Mutating a helical minibinder against acyl-coenzyme A thioesterase 13

The target is acyl-coenzyme A thioesterase 13 from a snail of the Caenogastropoda, a member of an enzyme family that hydrolyses acyl-CoA thioesters. The site combines a helix near its N-terminus with nearby loops, and offers a hydrophobic patch bordered by basic side chains.

Target sequence: MPHKAARALEIMRAFAKKRISSGRFDSAVLSKAIITGGSEGHVKCKIPVTPELLNGIGTLHGGAVATMVDSVSTWALVSVGKNVPGVSVDLSISFMKAANPGDTVVVEARVSHLGRRLAFLNVDVTSRSTGSLLAQGRHTKFVGGLGEKKNSTESSSTC

The starting binder, 73 residues long: SEENQKKINKIYVELALEKMDILENRKDLEELEKLKKRMKKKIKKVAGGDKKLEKEMMALLEEAEQQIYEAMN

The two are predicted to dock like this:
Amino acid sequence: MPHKAARALEIMRAFAKKRISSGRFDSAVLSKAIITGGSEGHVKCKIPVTPELLNGIGTLHGGAVATMVDSVSTWALVSVGKNVPGVSVDLSISFMKAANPGDTVVVEARVSHLGRRLAFLNVDVTSRSTGSLLAQGRHTKFVGGLGEKKNSTESSSTC
Amino acid sequence: SEENQKKINKIYVELALEKMDILENRKDLEELEKLKKRMKKKIKKVAGGDKKLEKEMMALLEEAEQQIYEAMN
């Protein structure tokens, strides 16, 4: 359905732009991100490995990778369901290979399952120059409770 | 038609973004009412007198409103 894919992509582009322009934490990592494609619950972007994203040994900082996984998977999530970014309850990253300065990473995220309360998201981070898999992420977000009359501490994953 | 689908998609996208704004910023029922008035006016303008198209876009607004209202309560 090309119309549904197009509107999903438009939502993800607008959401990403709004978040990046707000100047909050994730915009420092994603300021030069370019969404290159997507569809409902699926987004692909490229992010240059700039000097401010490097760790002390001169490779892409693991924390920057974690931020990419967190934010880009959330872009995929807002394109489906209730169109809400949710709250993280789990973020897991396997680091397989370092990204070098001057490279560009390709970050591809998918909604693997969207339930009433939980969204399960997967992310692959690859080198554009070599095609090598650099990291894989799994991200679980709470998307329920908004509109579910729950008067409990479960409303926040940080409690 | 393809042109009508583009108009519907434009309204759908805007409603999705407004829904996120209201819920993330914990805006109240007054802000929801302002959104409803603004979007009804925009839907009528975009529909340009096409009653079937207008009805379809108004249904999107009603769904978004219901989702926001349920999330606020």
């Amino acid at each position: 359905m090309p119309h549904k894919a197009a509107r999903a992509l438009e939502i993800m582009r607008a959401f990403a732009k709004k978040r990046i322009s707000s100047g909050r934490f994730d915009s420092a990592v994603l300021s030069k991100a370019i969404i290159t494609g997507g569809s409902e619950g699926h987004v692909k972007c490229k992010i240059p490995v700039t000097p401010e994203l490097l760790n002390g040994i001169g490779t892409l900082h693991g924390g920057a990778v974690a931020t990419m996984v967190d934010s880009v998977s959330t872009w995929a999530l807002v394109s489906v369901g209730k169109n809400v970014p949710g709250v993280s309850v789990d973020l897991s990253i396997s680091f397989m290979k370092a990204a070098n300065p001057g490279d560009t990473v390709v970050v591809e995220a998918r909604v693997s399952h969207l339930g009433r309360r939980l969204a399960f998201l997967n992310v692959d981070v690859t080198s554009r120059s070599t095609g090598s898999l650099l990291a894989q992420g799994r991200h679980t977000k709470f998307v329920g409770g908004l509109g579910e009359k729950k008067n409990s501490t479960e409303s926040s994953s940080t409690c | 038609s393809e042109e009508n689908q583009k108009k519907i998609n434009k309204i759908y996208v805007e409603l999705a973004l407004e829904k996120m704004d209201i819920l993330e910023n914990r805006k109240d029922l007054e802000e929801l009412e302002k959104l409803k008035k603004r979007m009804k006016k925009k839907i009528k303008k975009v529909a340009g007198g096409d009653k079937k198209l207008e009805k379809e876009m108004m249904a999107l607004l009603e769904e978004a409103e219901q989702q926001i209202y349920e999330a606020m309560n």

All structures and binding outcomes here are computational predictions, with no experiment behind them.

In the starting model, binder helix 1 supplies nearly the whole interface. Its Gln5, Asn9, Tyr12 and Val13 meet the target helix around His3, Arg7, Glu10 and Ile11. Further along, binder Ala16, Leu17 and Met20 cover the patch formed by target Ile11, Ala14, Phe15 and Val78, while binder Lys19 hydrogen-bonds to the loop at target Lys82 and Asn83. Binder Asp21 and Glu24 form salt bridges with target Lys18 and Arg19, respectively, and Ala71 of helix 3 rests on target Leu146. Each step mutates the working design, meaning the best one so far, and is judged against it.

1. V13R. Predicted binding by this variant falls far behind that of the starting design. Binder Val13 sits on helix 1 against target Arg7, Glu10 and Ile11, and with arginine there the model finds no convincing way to dock the binder. One might expect an arginine to pair with Glu10, but it would also put a long, positive side chain next to Arg7 and the hydrophobic Ile11. The position seems better suited to something compact and nonpolar, and valine stays.

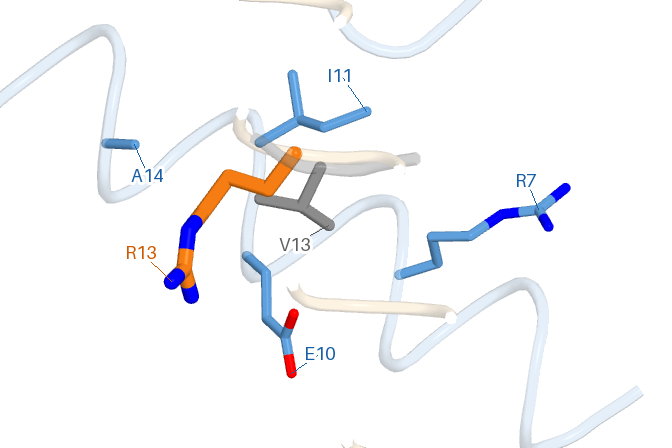
V13R beside target Arg7, Glu10, Ile11 and Ala14, with the old side chain in gray, the new one in orange and the target's residues in blue. In every panel, a dashed line is a polar contact in that particular model; the text follows the consensus of the predictions, so the two can differ.

2. E2R+E24P+E70D. Our calculations indicate that this set strongly disfavors complex formation, and no reliable pose emerges. In the working design, binder Glu2 has no lasting contact with the target and Glu70, on helix 3, only grazes target Leu146. Binder Glu24 has more to lose, since it forms the salt bridge with target Arg19 and lies against Pro85. Proline removes that charge and can disrupt the helix backbone, which makes E24P the natural suspect, although the mutations are not separated here. All three are discarded.

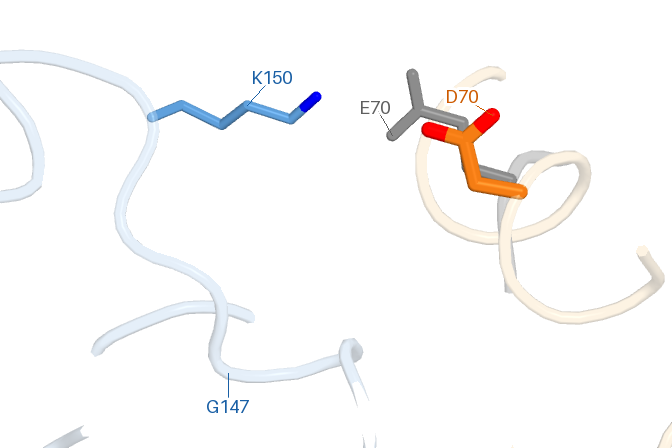
E70D, shown with target Gly147 and Lys150.

3. E2H+Q5S+E24L. The predicted effect is that binding gets much weaker, again without a trustworthy docked structure. Serine shortens the side chain with which binder Gln5 reaches target His3, and position 2 has no steady contact to give up. Leucine is comfortable in a helix and could in principle lie against target Pro85, but it cannot replace the salt bridge from Glu24 to target Arg19. Loss of that acid is a plausible thread linking this step with the previous one, though both also change position 2. The starting design is retained.

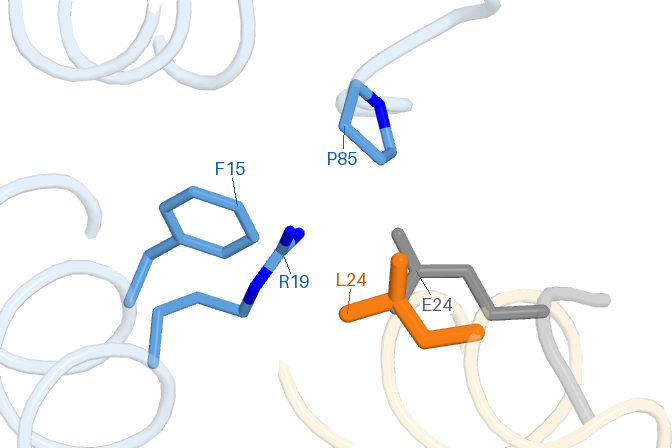
E24L, shown with target Phe15, Arg19 and Pro85.

4. Q5E+M20F+M72Q. This variant is predicted to bind less well than the working design. Locally it looks attractive: binder Glu5 adds a hydrogen bond to target His3, and Phe20 keeps the methionine's contacts with target Phe15, Val78 and Asn83 while also reaching Pro85. Binder Tyr12 picks up Asn83, and position 72 stays out of the interface. However, binder Asn9 loses its hydrogen bond to the His3 backbone, Val13 leaves target Arg7, and Ala16 leaves target Ile11. The rigid ring may be nudging helix 1 out of its seat, but that is only an inference from a triple mutant, which is set aside.

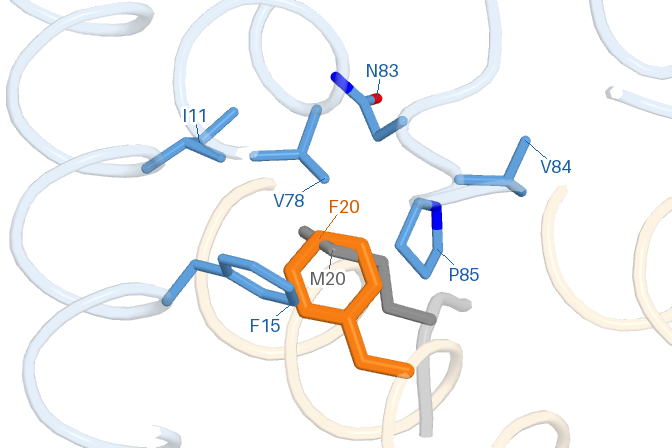
M20F among target Ile11, Phe15, Val78, Asn83, Val84 and Pro85.

5. Q67E. The calculations indicate that this mutation favors complex formation. Binder Gln67, on helix 3, makes no persistent contact with the target, whereas glutamate packs against target Lys82 and forms a salt bridge with Lys149. The two side chains are almost the same size, so the gain probably comes from placing a negative charge near these lysines, giving helix 3 a firmer modelled hold on the target's loops. The Q67E variant becomes the working design.

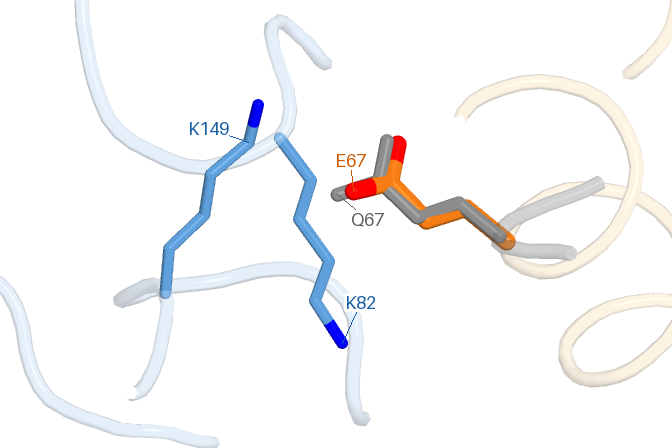
Q67E with target Lys82 and Lys149.

6. Q5R+K19S+E67S. Binding is predicted to get weaker. Binder Arg5 still lies against target His3, as the glutamine does, but both serines give something up. Ser19 loses the hydrogen bond that binder Lys19 donates to the backbone of target Lys82, and Ser67 still touches Lys82 but has no salt bridge to Lys149. Serine is presumably too short for the first job and lacks the charge for the second. We cannot apportion the loss among the three, and none is kept.

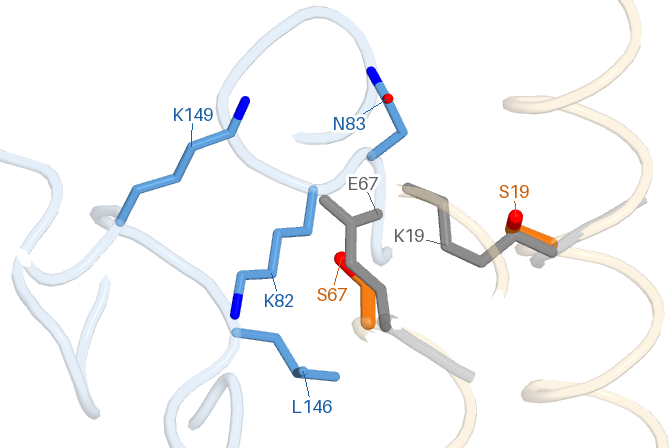
E67S and K19S, shown with target Lys82, Asn83, Leu146 and Lys149.

7. A16V. Modelled binding by this variant trails that of the working design by a wide margin. Binder Ala16, in the middle of helix 1, packs against target Ile11 and Asn83. Valine keeps only Asn83, and the whole binder shifts. Its Leu17 gains target Phe15, but Tyr12 comes off target Ile11, Val13 comes off Arg7, and the salt bridge from Asp21 to target Lys18 breaks. In this sequence, the branched side chain appears to be accommodated only by moving the helix at the expense of its other contacts. The working design keeps its alanine.

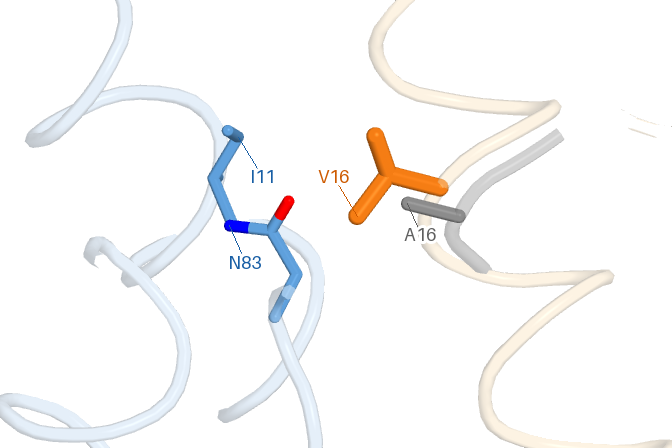
A16V with target Ile11 and Asn83.

8. Y12R. The computed effect on complex formation is strongly unfavorable, with no dependable placement of the binder. Binder Tyr12 lays its ring against target Arg7 and Ile11, and an aromatic ring is a good partner for both an arginine and an aliphatic side chain. Substituting arginine removes that surface and brings like charges together, which probably explains why this resembles the result at neighboring position 13. Tyrosine is kept.

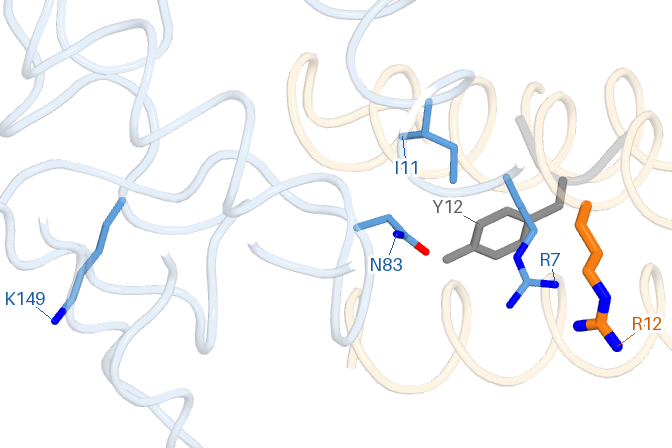
Y12R, shown with target Arg7, Ile11, Asn83 and Lys149.

9. N9D+A16V+D28G. The expected effect is that binding gets stronger. In the working design, binder Asn9 simply packs against target Arg7; aspartate keeps that contact, adds a salt bridge to it, and both touches and hydrogen-bonds to His3. This time binder Val16 holds on to both target Ile11 and Asn83. Position 28, in a binder loop, is away from the target before and after, and binder Glu67 loses its packing on target Lys82. Since A16V alone does so badly, its effect evidently depends on its companions. Asp9 may anchor the helix well enough for valine to fit, though a contribution from Gly28 cannot be excluded. All three mutations enter the working design.

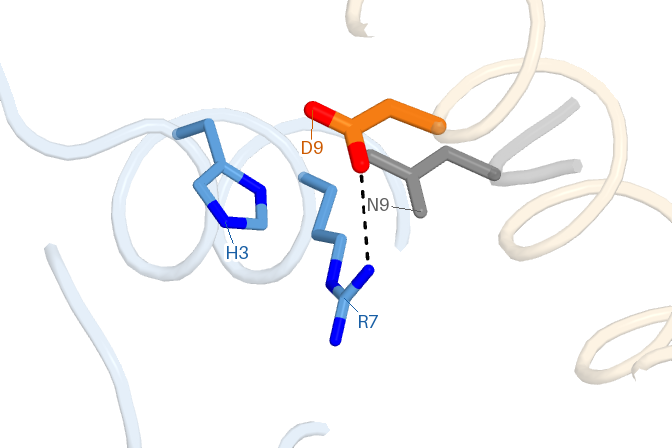
N9D with target His3 and Arg7.

10. M20I+L60A+Y69K. Predicted binding by this variant surpasses that of the working design. Binder Ile20 keeps target Phe15 and trades the methionine's contacts with Val78 and Asn83 for Pro85, while binder Leu17 now reaches Phe15 as well. At the other end of helix 1, Asp9 lets go of target His3 and Val13 of target Arg7. Positions 60 and 69, on helix 3, have no steady target contact in either form. A snugger hydrophobic fit around Phe15 is a reasonable explanation, but the helix 3 mutations could act through the binder's own fold or charge. The three are carried forward together.

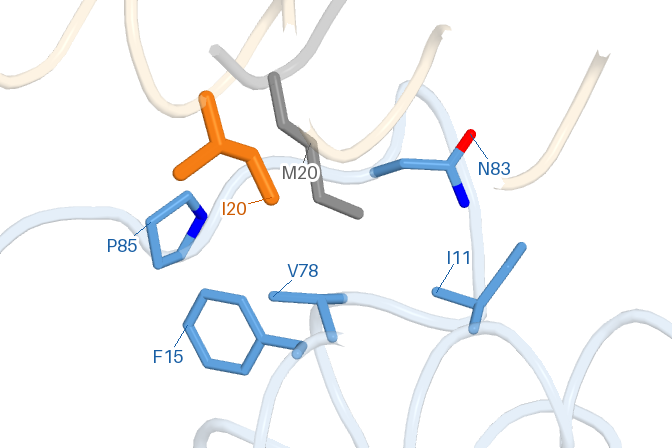
M20I among target Ile11, Phe15, Val78, Asn83 and Pro85.

11. K19R. Our calculations indicate that this conservative swap disfavors complex formation. Like the lysine, binder Arg19 hydrogen-bonds to the backbone of target Lys82, and it adds a hydrogen bond to Asn83. The contacts therefore do not account for the decline, a reminder that an extra hydrogen bond need not improve a design. Lysine stays.

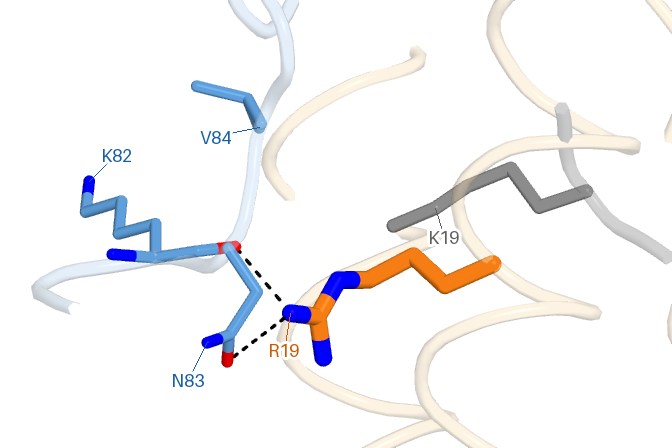
K19R beside target Lys82, Asn83 and Val84.

12. Q5E. Binding is expected to be neither stronger nor weaker. Binder Glu5 packs against target His3 just as glutamine does, and binder Asp9 regains its hydrogen bond to that histidine. This end of the interface seems indifferent to amide or acid at position 5. That hints that Q5E is not the trouble in step 4, although the background differs. The working design keeps Gln5.

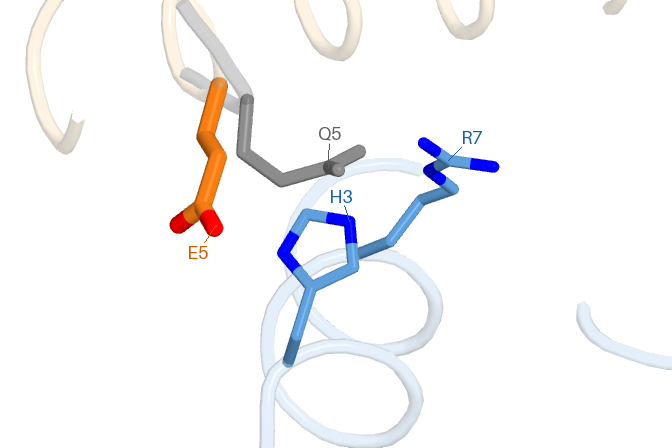
Q5E with target His3 and Arg7.

13. L23V. Modelled binding by this variant resembles that of the working design. Binder Leu23, on helix 1, only brushes target Val84 and Leu146, and the shorter valine brushes Leu146 alone. Binder Lys19 gains a hydrogen bond to target Asn83 and Ile20 touches target Val78, without any net benefit. Position 23 appears peripheral enough to take either hydrophobic residue, and leucine is left in place.

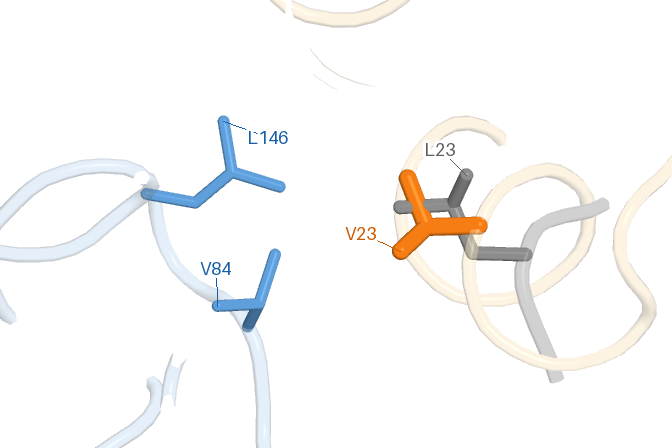
L23V with target Val84 and Leu146.

14. E63W. The calculations count this mutation against complex formation. Binder Glu63, on helix 3, forms a salt bridge with target Lys149 in the working design. Tryptophan forfeits that and makes only glancing contact with target Asn83. A large ring presumably earns little where it finds no surface to bury, while the acid has a ready partner. Glutamate is retained.

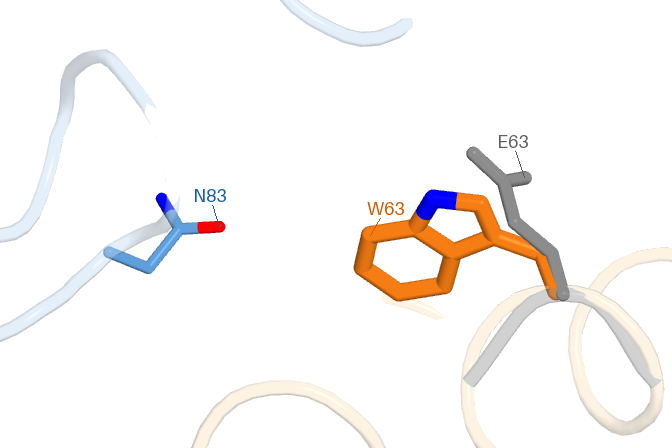
E63W near target Asn83, with the old binder superimposed on the new pose.

15. Y12Q+V16L+E24L. Binding is predicted to get much weaker, and the binder no longer docks in a credible way. All three helix 1 positions touch the target in the working design. Gln12 removes the ring that lies on target Arg7, Leu16 asks for more room between target Ile11 and Asn83, and Leu24 removes the acid paired with target Arg19. Any of these could be damaging, and with no usable structure we cannot say which matters most. The set is dropped.

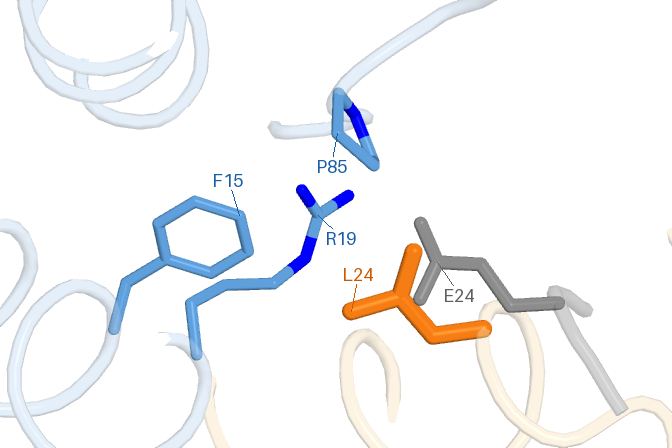
E24L beside target Phe15, Arg19 and Pro85.

16. L17A+K19R+E63K. Predicted binding falls well short of the working design's. Binder Leu17 packs on target Ala14 and Phe15, whereas alanine scarcely reaches Ala14 and Lys18. Binder Lys63 loses the glutamate's salt bridge to target Lys149 and finds no other partner. Binder Arg19 hydrogen-bonds to the backbones of target Lys82 and Asn83, but this mutation is already unfavorable alone. New contacts from binder Asp9, Ile20 and Asp21, to target His3, Val78 and Lys18 respectively, do not compensate. Thinner hydrophobic packing and the reversed charge probably both contribute, and the working design stands.

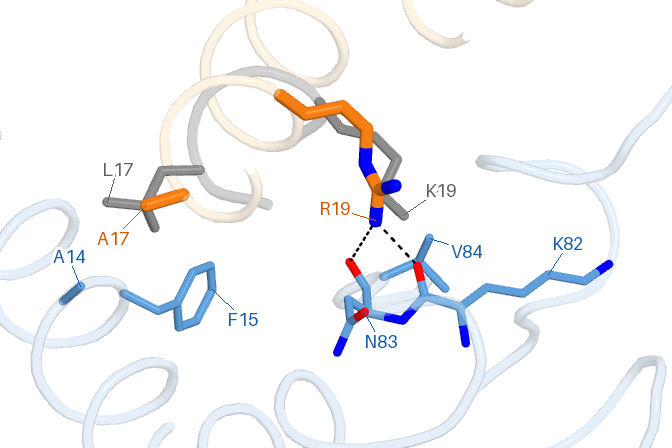
K19R and L17A, shown with target Ala14, Phe15, Lys82, Asn83 and Val84.

17. K19Q+E24W+E70F. Our calculations indicate that this combination heavily disfavors complex formation, leaving no believable pose. In the working design, binder Lys19 hydrogen-bonds to the backbone of target Lys82, Glu70 forms a salt bridge with that same lysine, and Glu24 pairs with target Arg19. Glutamine is shorter than lysine and uncharged, and neither aromatic residue can form a salt bridge. Losing these polar links together is the likeliest cause, and the mutations are not kept.

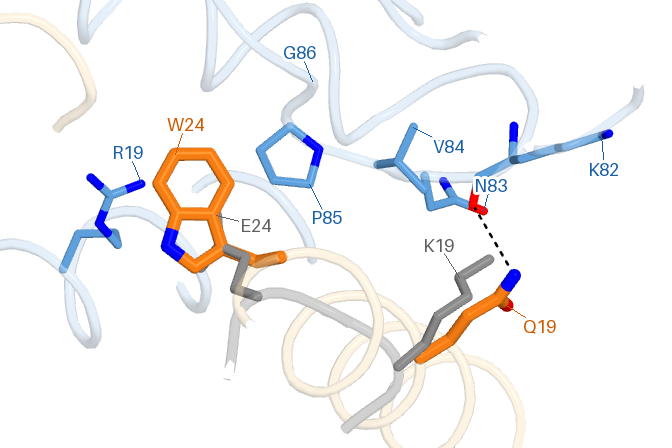
E24W and K19Q, shown with target Arg19, Lys82, Asn83, Val84, Pro85 and Gly86.

The best design overall is the one reached in step 10, carrying N9D+A16V+M20I+D28G+L60A+Q67E+Y69K. Its interface is modelled with confidence, and it is predicted to bind far better than the starting design.

Final sequence: SEENQKKIDKIYVELVLEKIDILENRKGLEELEKLKKRMKKKIKKVAGGDKKLEKEMMAALEEAEQEIKEAMN

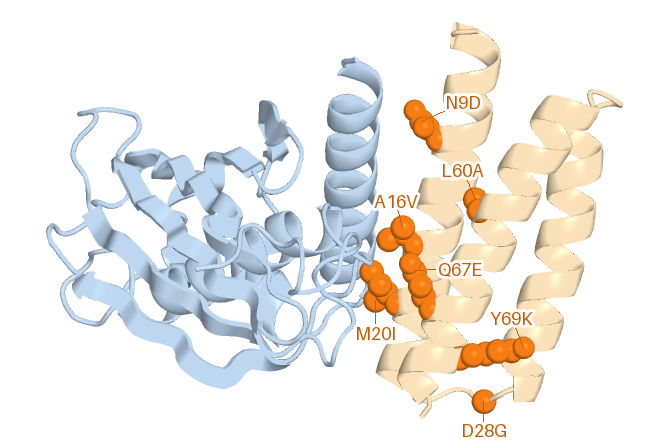
The whole final complex, with the target in pale blue, the binder in pale orange and the side chains that differ from the start as orange spheres.

For this target, the predictions favor a helix with a closely fitted nonpolar face. On the binder, that means aromatic Tyr12 against target Arg7, compact Val13 against Glu10 and Ile11, Leu17 over Ala14 and Phe15, and Ile20 against Phe15 and Pro85. Position 16, facing target Ile11 and Asn83, takes a small side chain, with valine succeeding only when Asp9 and Gly28 accompany it. Binder Lys19 is preferred to arginine for reaching the backbone of target Lys82, while positions 5 and 23 tolerate conservative changes.

Around that face, the predictions favor acids opposite the target's basic residues: binder Asp9 at Arg7, Glu24 at Arg19, and Glu63, Glu67 and Glu70 on helix 3 toward Lys149 and Lys82. Support is most direct at positions 63 and 67, which are tested singly. Every variant lacking Glu24 fares very poorly, though each carries other mutations too. The models argue against arginine at 12 or 13 and against exchanging these acids for bulky hydrophobic residues. They also suggest caution about trimming Leu17 or putting larger side chains at 16 and 20, where a local gain can come with lost contacts along the rest of the helix.